The binder covers a helical surface of a MalT-like TPR region domain-containing protein from Pentapetalae, where nonpolar side chains lie among charged and polar ones. The binder is a 120-residue nanobody, and residues are numbered sequentially along each chain, without an antibody scheme. All complexes are modeled, and the binding outcomes drawn from them are predictions rather than measurements.

Target sequence: MNIRVYCSRAMGDSAAAINYFEESVEFLTKLPTDDLEITHALSVSLNKIGDLKYYDGDLQAARSYYLRLLGVRRDVIKNNSGVASQVIDIAVSLAKVADVDRILGKDDEAINGFQEAIKLLRVTISEIQRS

Starting binder sequence: QVQLQESGGGLVQAGGSLRLSCAASGSISSILIAGWYRQAPGKQRELLASIYSGGSTTYADSVKDRFTISRDNAKNTVYLQINSLKPEDTAVYYCNSLIRRRSNTIGLYWGQGTQVTVSS

In the starting model, binder I33 in CDR1 and Y52 in CDR2 cover target I111, F114 and I118, while CDR3 reaches target Y55, V92 and L121. Framework residues meet target I118, R122 and I125. Each step mutates the parent sequence, the best design so far, and is compared with it.

With R100F and S103I in CDR3, the binder is expected to bind far less tightly. In the parent, R100 grazes target Y54 and D99, and S103 has no lasting contact. The variant cannot be placed reliably on the target. Losing a positive charge near acidic D99 may contribute, as may exposing two hydrophobic side chains.

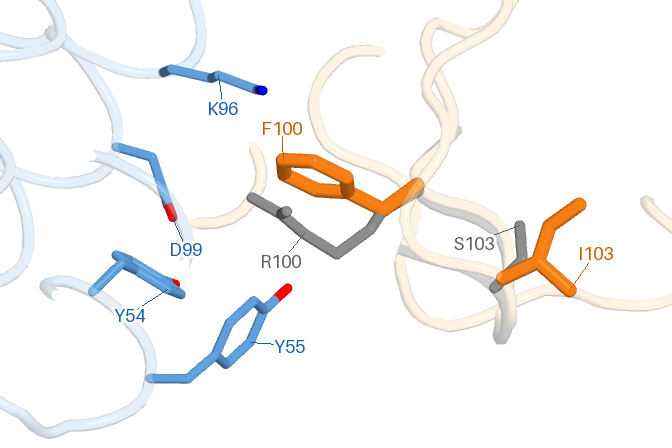
R100F and S103I are laid onto the parent pose near target Y54, Y55, K96 and D99, with old side chains gray, new ones orange and target residues blue. The close-ups each come from a single predicted structure, whose polar contacts are dashed; the text counts only contacts that most of the models share.

In the event of Y52L and S56I in CDR2, affinity will probably decrease sharply. Binder Y52 lies against target I111, F114 and Q115, and binder S56 also meets I111. The variant has no dependable pose, possibly because leucine cannot replace the broad face of the ring.

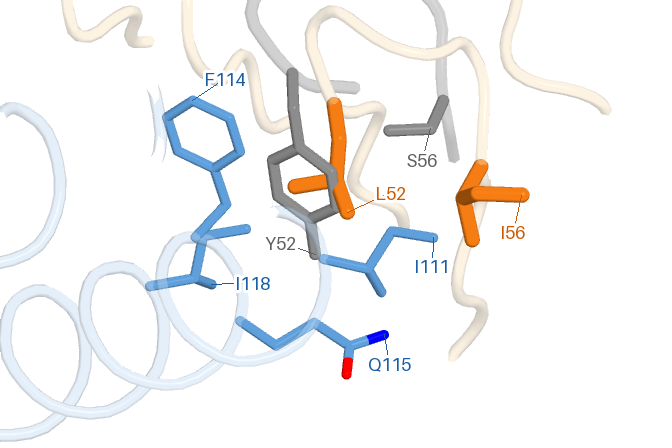
Y52L and S56I are shown with target I111, F114, Q115 and I118.

After T58M in CDR2 and N104Y in CDR3, the predicted affinity is much lower. Binder T58 rests on target Q115, and binder N104 hydrogen-bonds to target Y55. Both replacements are bulkier and may crowd these partners, although the variant's placement is too uncertain to tell.

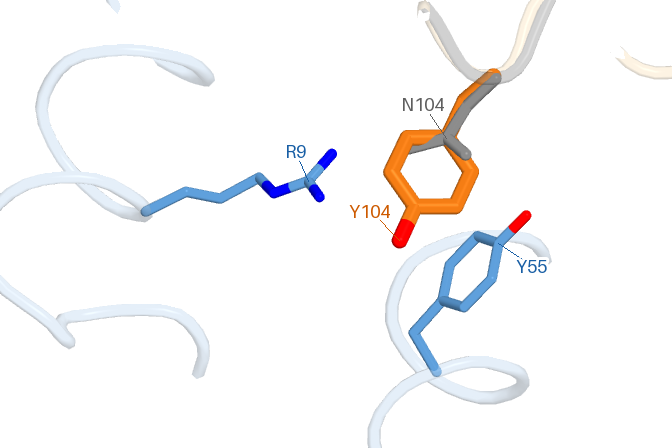
N104Y is laid onto the parent pose beside target R9 and Y55.

S53R with G54N in CDR2 makes the modeled binding far weaker. Binder S53 hydrogen-bonds to target D99 and R102, and binder G54 skims that same arginine. No convincing complex emerges. A long, positive side chain at position 53 may both crowd and repel target R102.

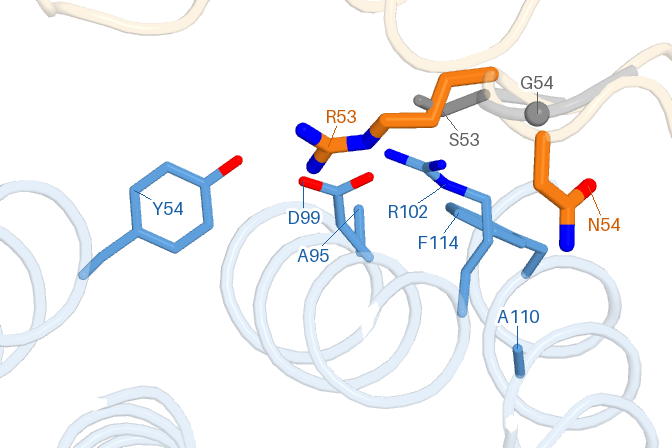
S53R and G54N are laid onto the parent pose near target D99, R102 and F114.

If the binder is given N104I and I106Y in CDR3, it is predicted to bind the target much worse. Isoleucine cannot make the side-chain hydrogen bond from binder N104 to target Y55, and tyrosine may be too large where binder I106 fits against target V92 and K96. The new contacts are unresolved.

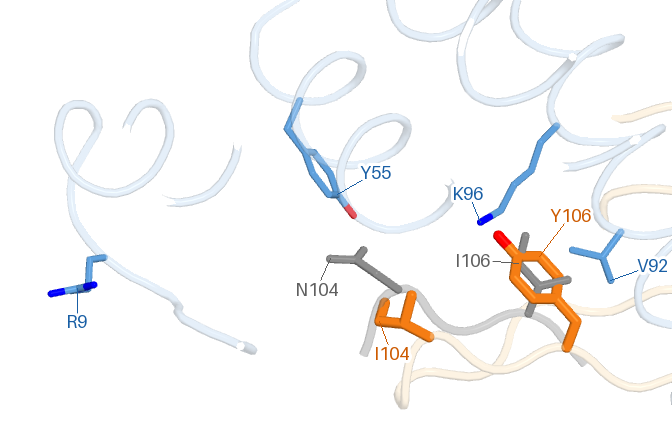
I106Y and N104I are shown with target R9, Y55, V92 and K96.

Assessed for binding to the target, the CDR2 variant with S50N and G54E is predicted to bind less strongly than the parent sequence. Binder position 50 trades a faint contact with target I118 for a hydrogen bond to target R102, while position 54 loses its slight contact with that arginine. The new bond belongs to a different pose, which apparently fits less well overall.

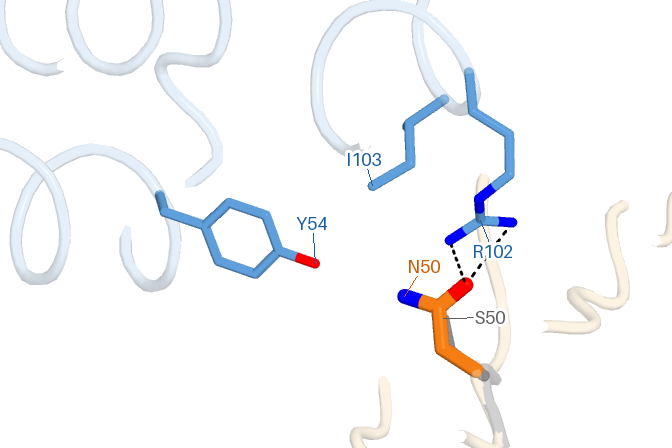
S50N is shown near target Y54, R102 and I103, with the parent laid onto the new pose.

With Y52F and G54Y, the binder is expected to bind far less tightly. Phenylalanine keeps the ring that covers target I111 and F114 but lacks the hydroxyl, while binder position 54 gains bulk beside target R102 and loses glycine's backbone freedom. Either could explain why the model finds no reliable pose.

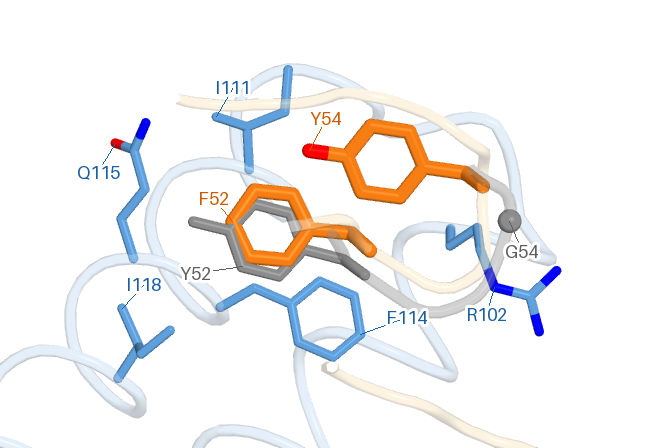
Y52F and G54Y are shown with target R102, I111, F114 and Q115.

In the event of Y52R and T57N in CDR2, computed affinity drops steeply. Binder T57 only brushes target I111, whereas Y52 covers a largely nonpolar patch that probably suits a charged arginine poorly. The variant's position is uncertain, and the starting design remains the parent sequence.

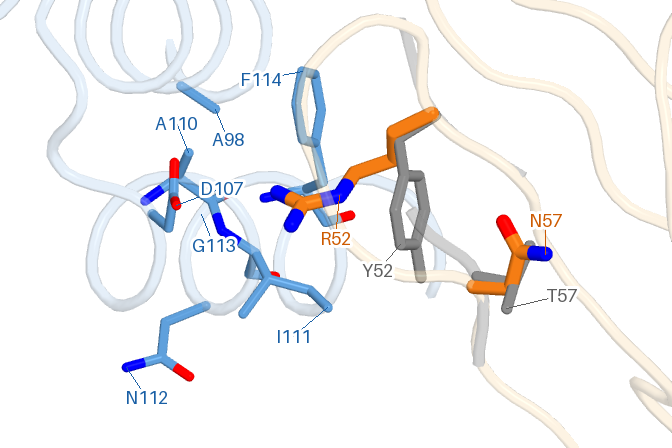
Y52R and T57N are laid onto the parent pose near target D107, I111 and F114.

After R102G and N104G in CDR3, the predicted affinity is higher, and this variant becomes the parent sequence. Binder position 102 has no stable contact before or after, and position 104 gives up its hydrogen bond to target Y55, so their own contacts do not explain the gain. Glycine may let the loop settle differently: in the new parent, binder R100 hydrogen-bonds to target Y55.

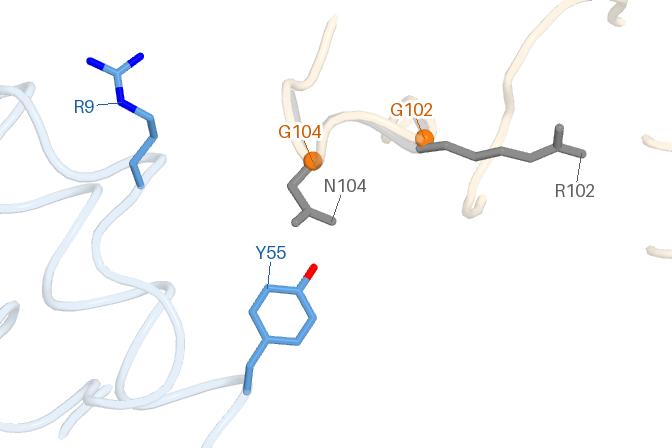
N104G and R102G are shown with target R9 and Y55.

If the binder is given Y52R and L98G, it is predicted to bind the target far worse. Arginine again replaces the ring over target I111 and F114, and glycine removes the CDR3 side chain that touches target V92 and L121. The loss of two hydrophobic supports may be why no credible pose is found.

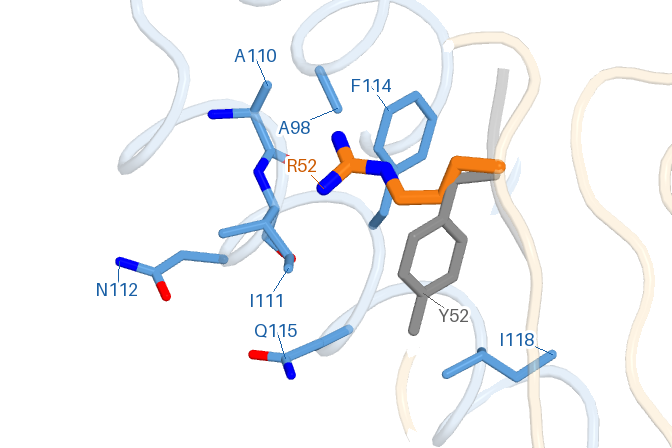
Y52R is laid onto the parent pose near target I111, F114, Q115 and I118.

S56I with T58S makes the modeled binding much weaker. Binder I56 contacts target I111 more fully than serine does, but binder S58 hardly reaches target Q115, to which the parent's T58 hydrogen-bonds. The lost bond may outweigh the added nonpolar contact, although these small changes do not readily explain so large a drop.

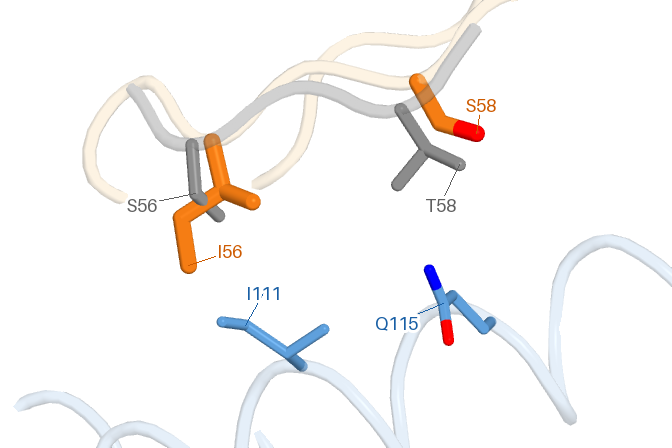
T58S and S56I are shown with target I111 and Q115.

When the variant with Y52I and R100M is assessed, it is predicted to bind far less strongly than the parent sequence. Branched isoleucine replaces the flat ring on target I111, F114 and Q115, and methionine cannot reproduce arginine's hydrogen bond to target Y55. Both losses may matter, but the model yields no trustworthy arrangement to inspect.

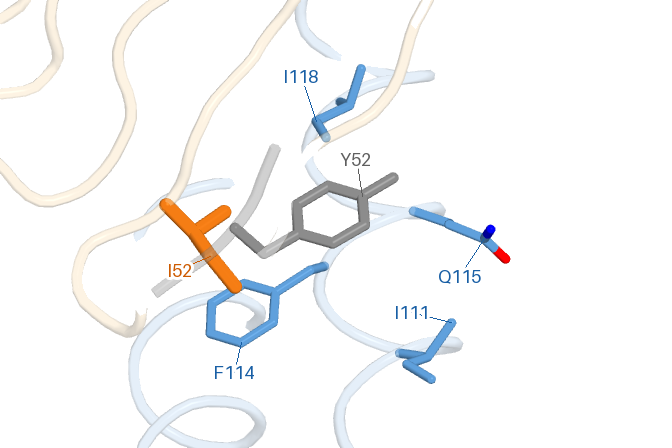
Y52I is shown with target I111, F114, Q115 and I118.

With I33L in CDR1 and L108E in CDR3, the binder is expected to bind much less tightly. Binder I33 touches target F114, I118 and L121, of which leucine retains only F114. Binder E108 only grazes target I88 and L121, nonpolar partners that probably suit the original leucine better than a carboxylate. The pose shifts, separating binder L47 from target I118 and breaking the bond from binder R100 to target Y55.

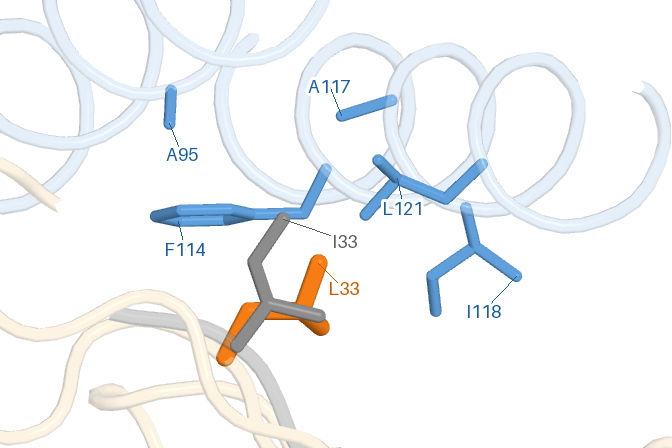
I33L is shown with target A95, F114, I118 and L121.

In the event of T58Y and L98N, predicted affinity decreases greatly. A large ring replaces the threonine bonded to target Q115, and a polar amide replaces the leucine against target V92 and L121. The complex is poorly defined, with crowding and the cost of burying a polar group both plausible causes.

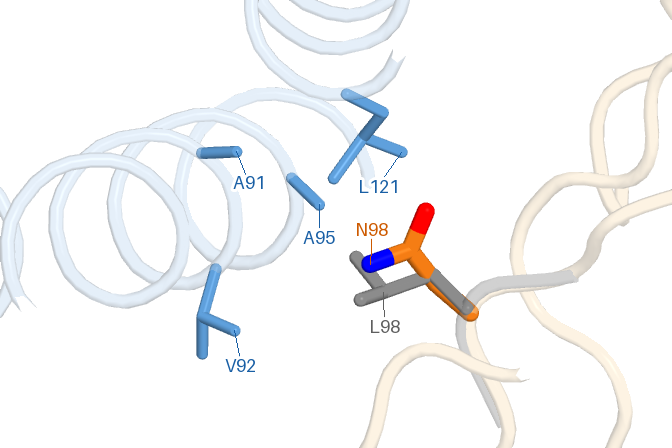
L98N is laid onto the parent pose near target A91, V92, A95 and L121.

After I33A and I106M, the computed affinity is far lower. Alanine is probably too short to span target F114, I118 and L121 as binder I33 does, and methionine brings a more flexible chain to the contact with target V92 and K96. No well-defined pose remains to distinguish these effects.

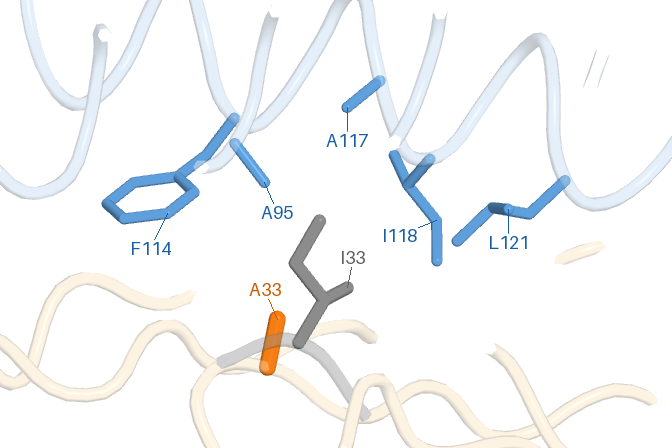
I33A is laid onto the parent pose near target F114, I118 and L121.

If the binder is given L32Y in CDR1 and G102R in CDR3, it is predicted to bind the target better, and both mutations pass into the parent sequence. Binder L32 only skims target A95, D99 and F114, whereas Y32 hydrogen-bonds to D99 and lies against target R102 and F114. Tyrosine seems suited to this boundary, offering a ring to the nonpolar side and a hydroxyl to the acid. The restored binder R102 makes no steady contact, although the two mutations are not tested separately.

The pose also shifts. Binder Y52 gains contact with target R102 and a hydrogen bond to target D107. Binder S53 loses its bond to target D99 and its backbone bond to target R102, and binder L47 leaves target I118.

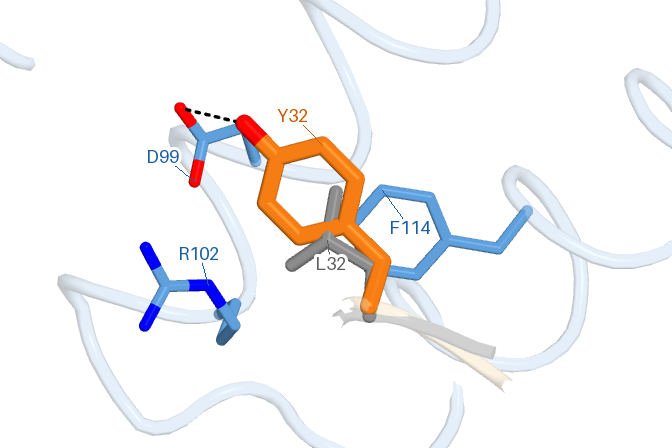
L32Y is shown with target D99, R102 and F114, with the earlier binder laid onto the new pose.

Y32F with R100Y makes the modeled binding far weaker. In the parent, binder R100 forms a salt bridge with target D99, hydrogen-bonds to target Y55 and leans on target Y54. The mutations remove both that charge and the hydroxyl of binder Y32, depriving D99 of two partners, which may explain the lack of a reliable pose.

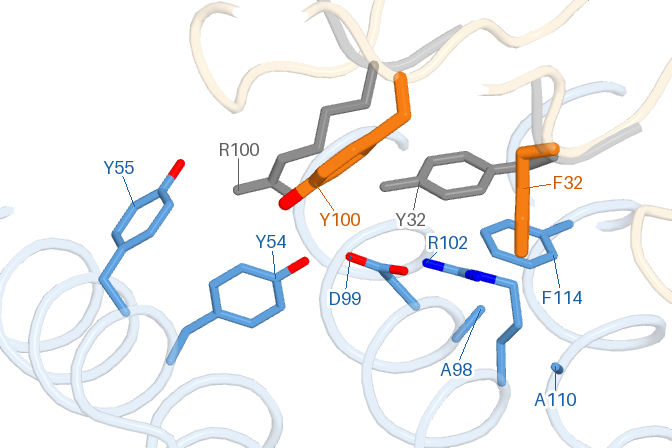
Y32F and R100Y are laid onto the parent pose near target Y54, Y55, D99 and F114.

Assessed against the target, the variant with R100K and L108F is expected to bind much less strongly than the parent sequence. Lysine keeps the charge but may not bridge target Y55 and D99 as arginine's forked end does. Phenylalanine may overfill the space that binder L108 occupies against target I118, L121 and R122. The variant's own contacts cannot be assigned.

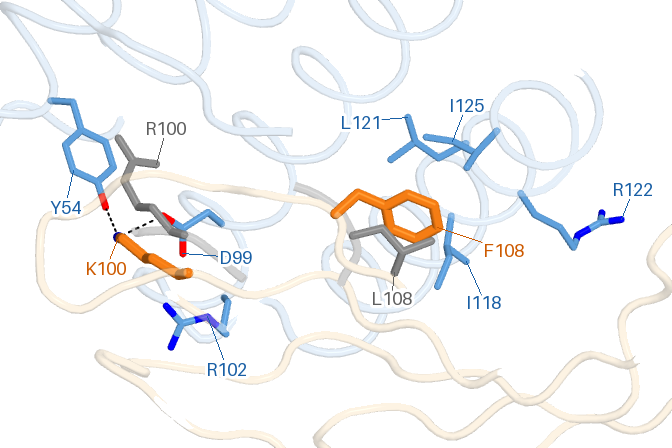
L108F and R100K are shown with target Y54, D99, I118, L121 and R122.

The best design overall is the one produced by L32Y and G102R. Because binder position 102 returns to arginine, it differs from the start only by L32Y and N104G. Its interface is modeled with confidence, and it is predicted to bind far better than the starting design.

Final binder sequence: QVQLQESGGGLVQAGGSLRLSCAASGSISSIYIAGWYRQAPGKQRELLASIYSGGSTTYADSVKDRFTISRDNAKNTVYLQINSLKPEDTAVYYCNSLIRRRSGTIGLYWGQGTQVTVSS

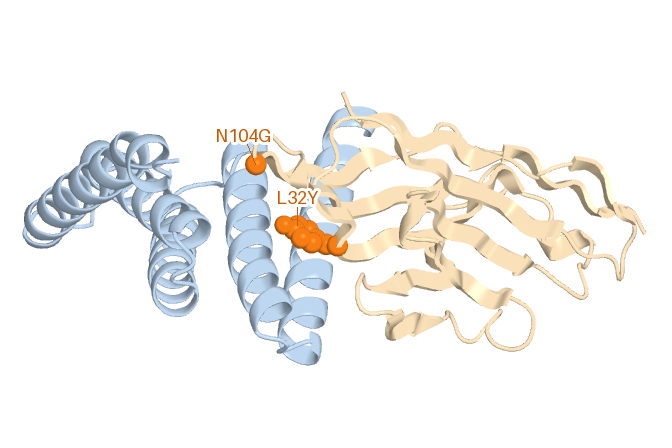
The final complex is shown with the target pale blue, the binder pale orange and the changes from the start, L32Y and N104G, as orange spheres.

The predictions favor a binder that covers target F114, I118 and L121 with aliphatic side chains, here I33, L98 and L108, supported by binder I106 on target A95 and framework Y37 and W110 on target R122. At the polar rim, they favor tyrosines at binder positions 32 and 52, which touch target F114 while bonding to target D99 and D107 respectively, and arginine at 100 to link target D99 and Y55. Glycine at binder 104 accompanies both predicted gains, while glycine at 102 appears dispensable.

The predictions disfavor variants that replace binder Y52 or R100, shrink or add polarity to the aliphatic positions, or add bulk along CDR2. Even conservative exchanges fare poorly, though each comes paired with a second mutation, so its individual cost remains an inference.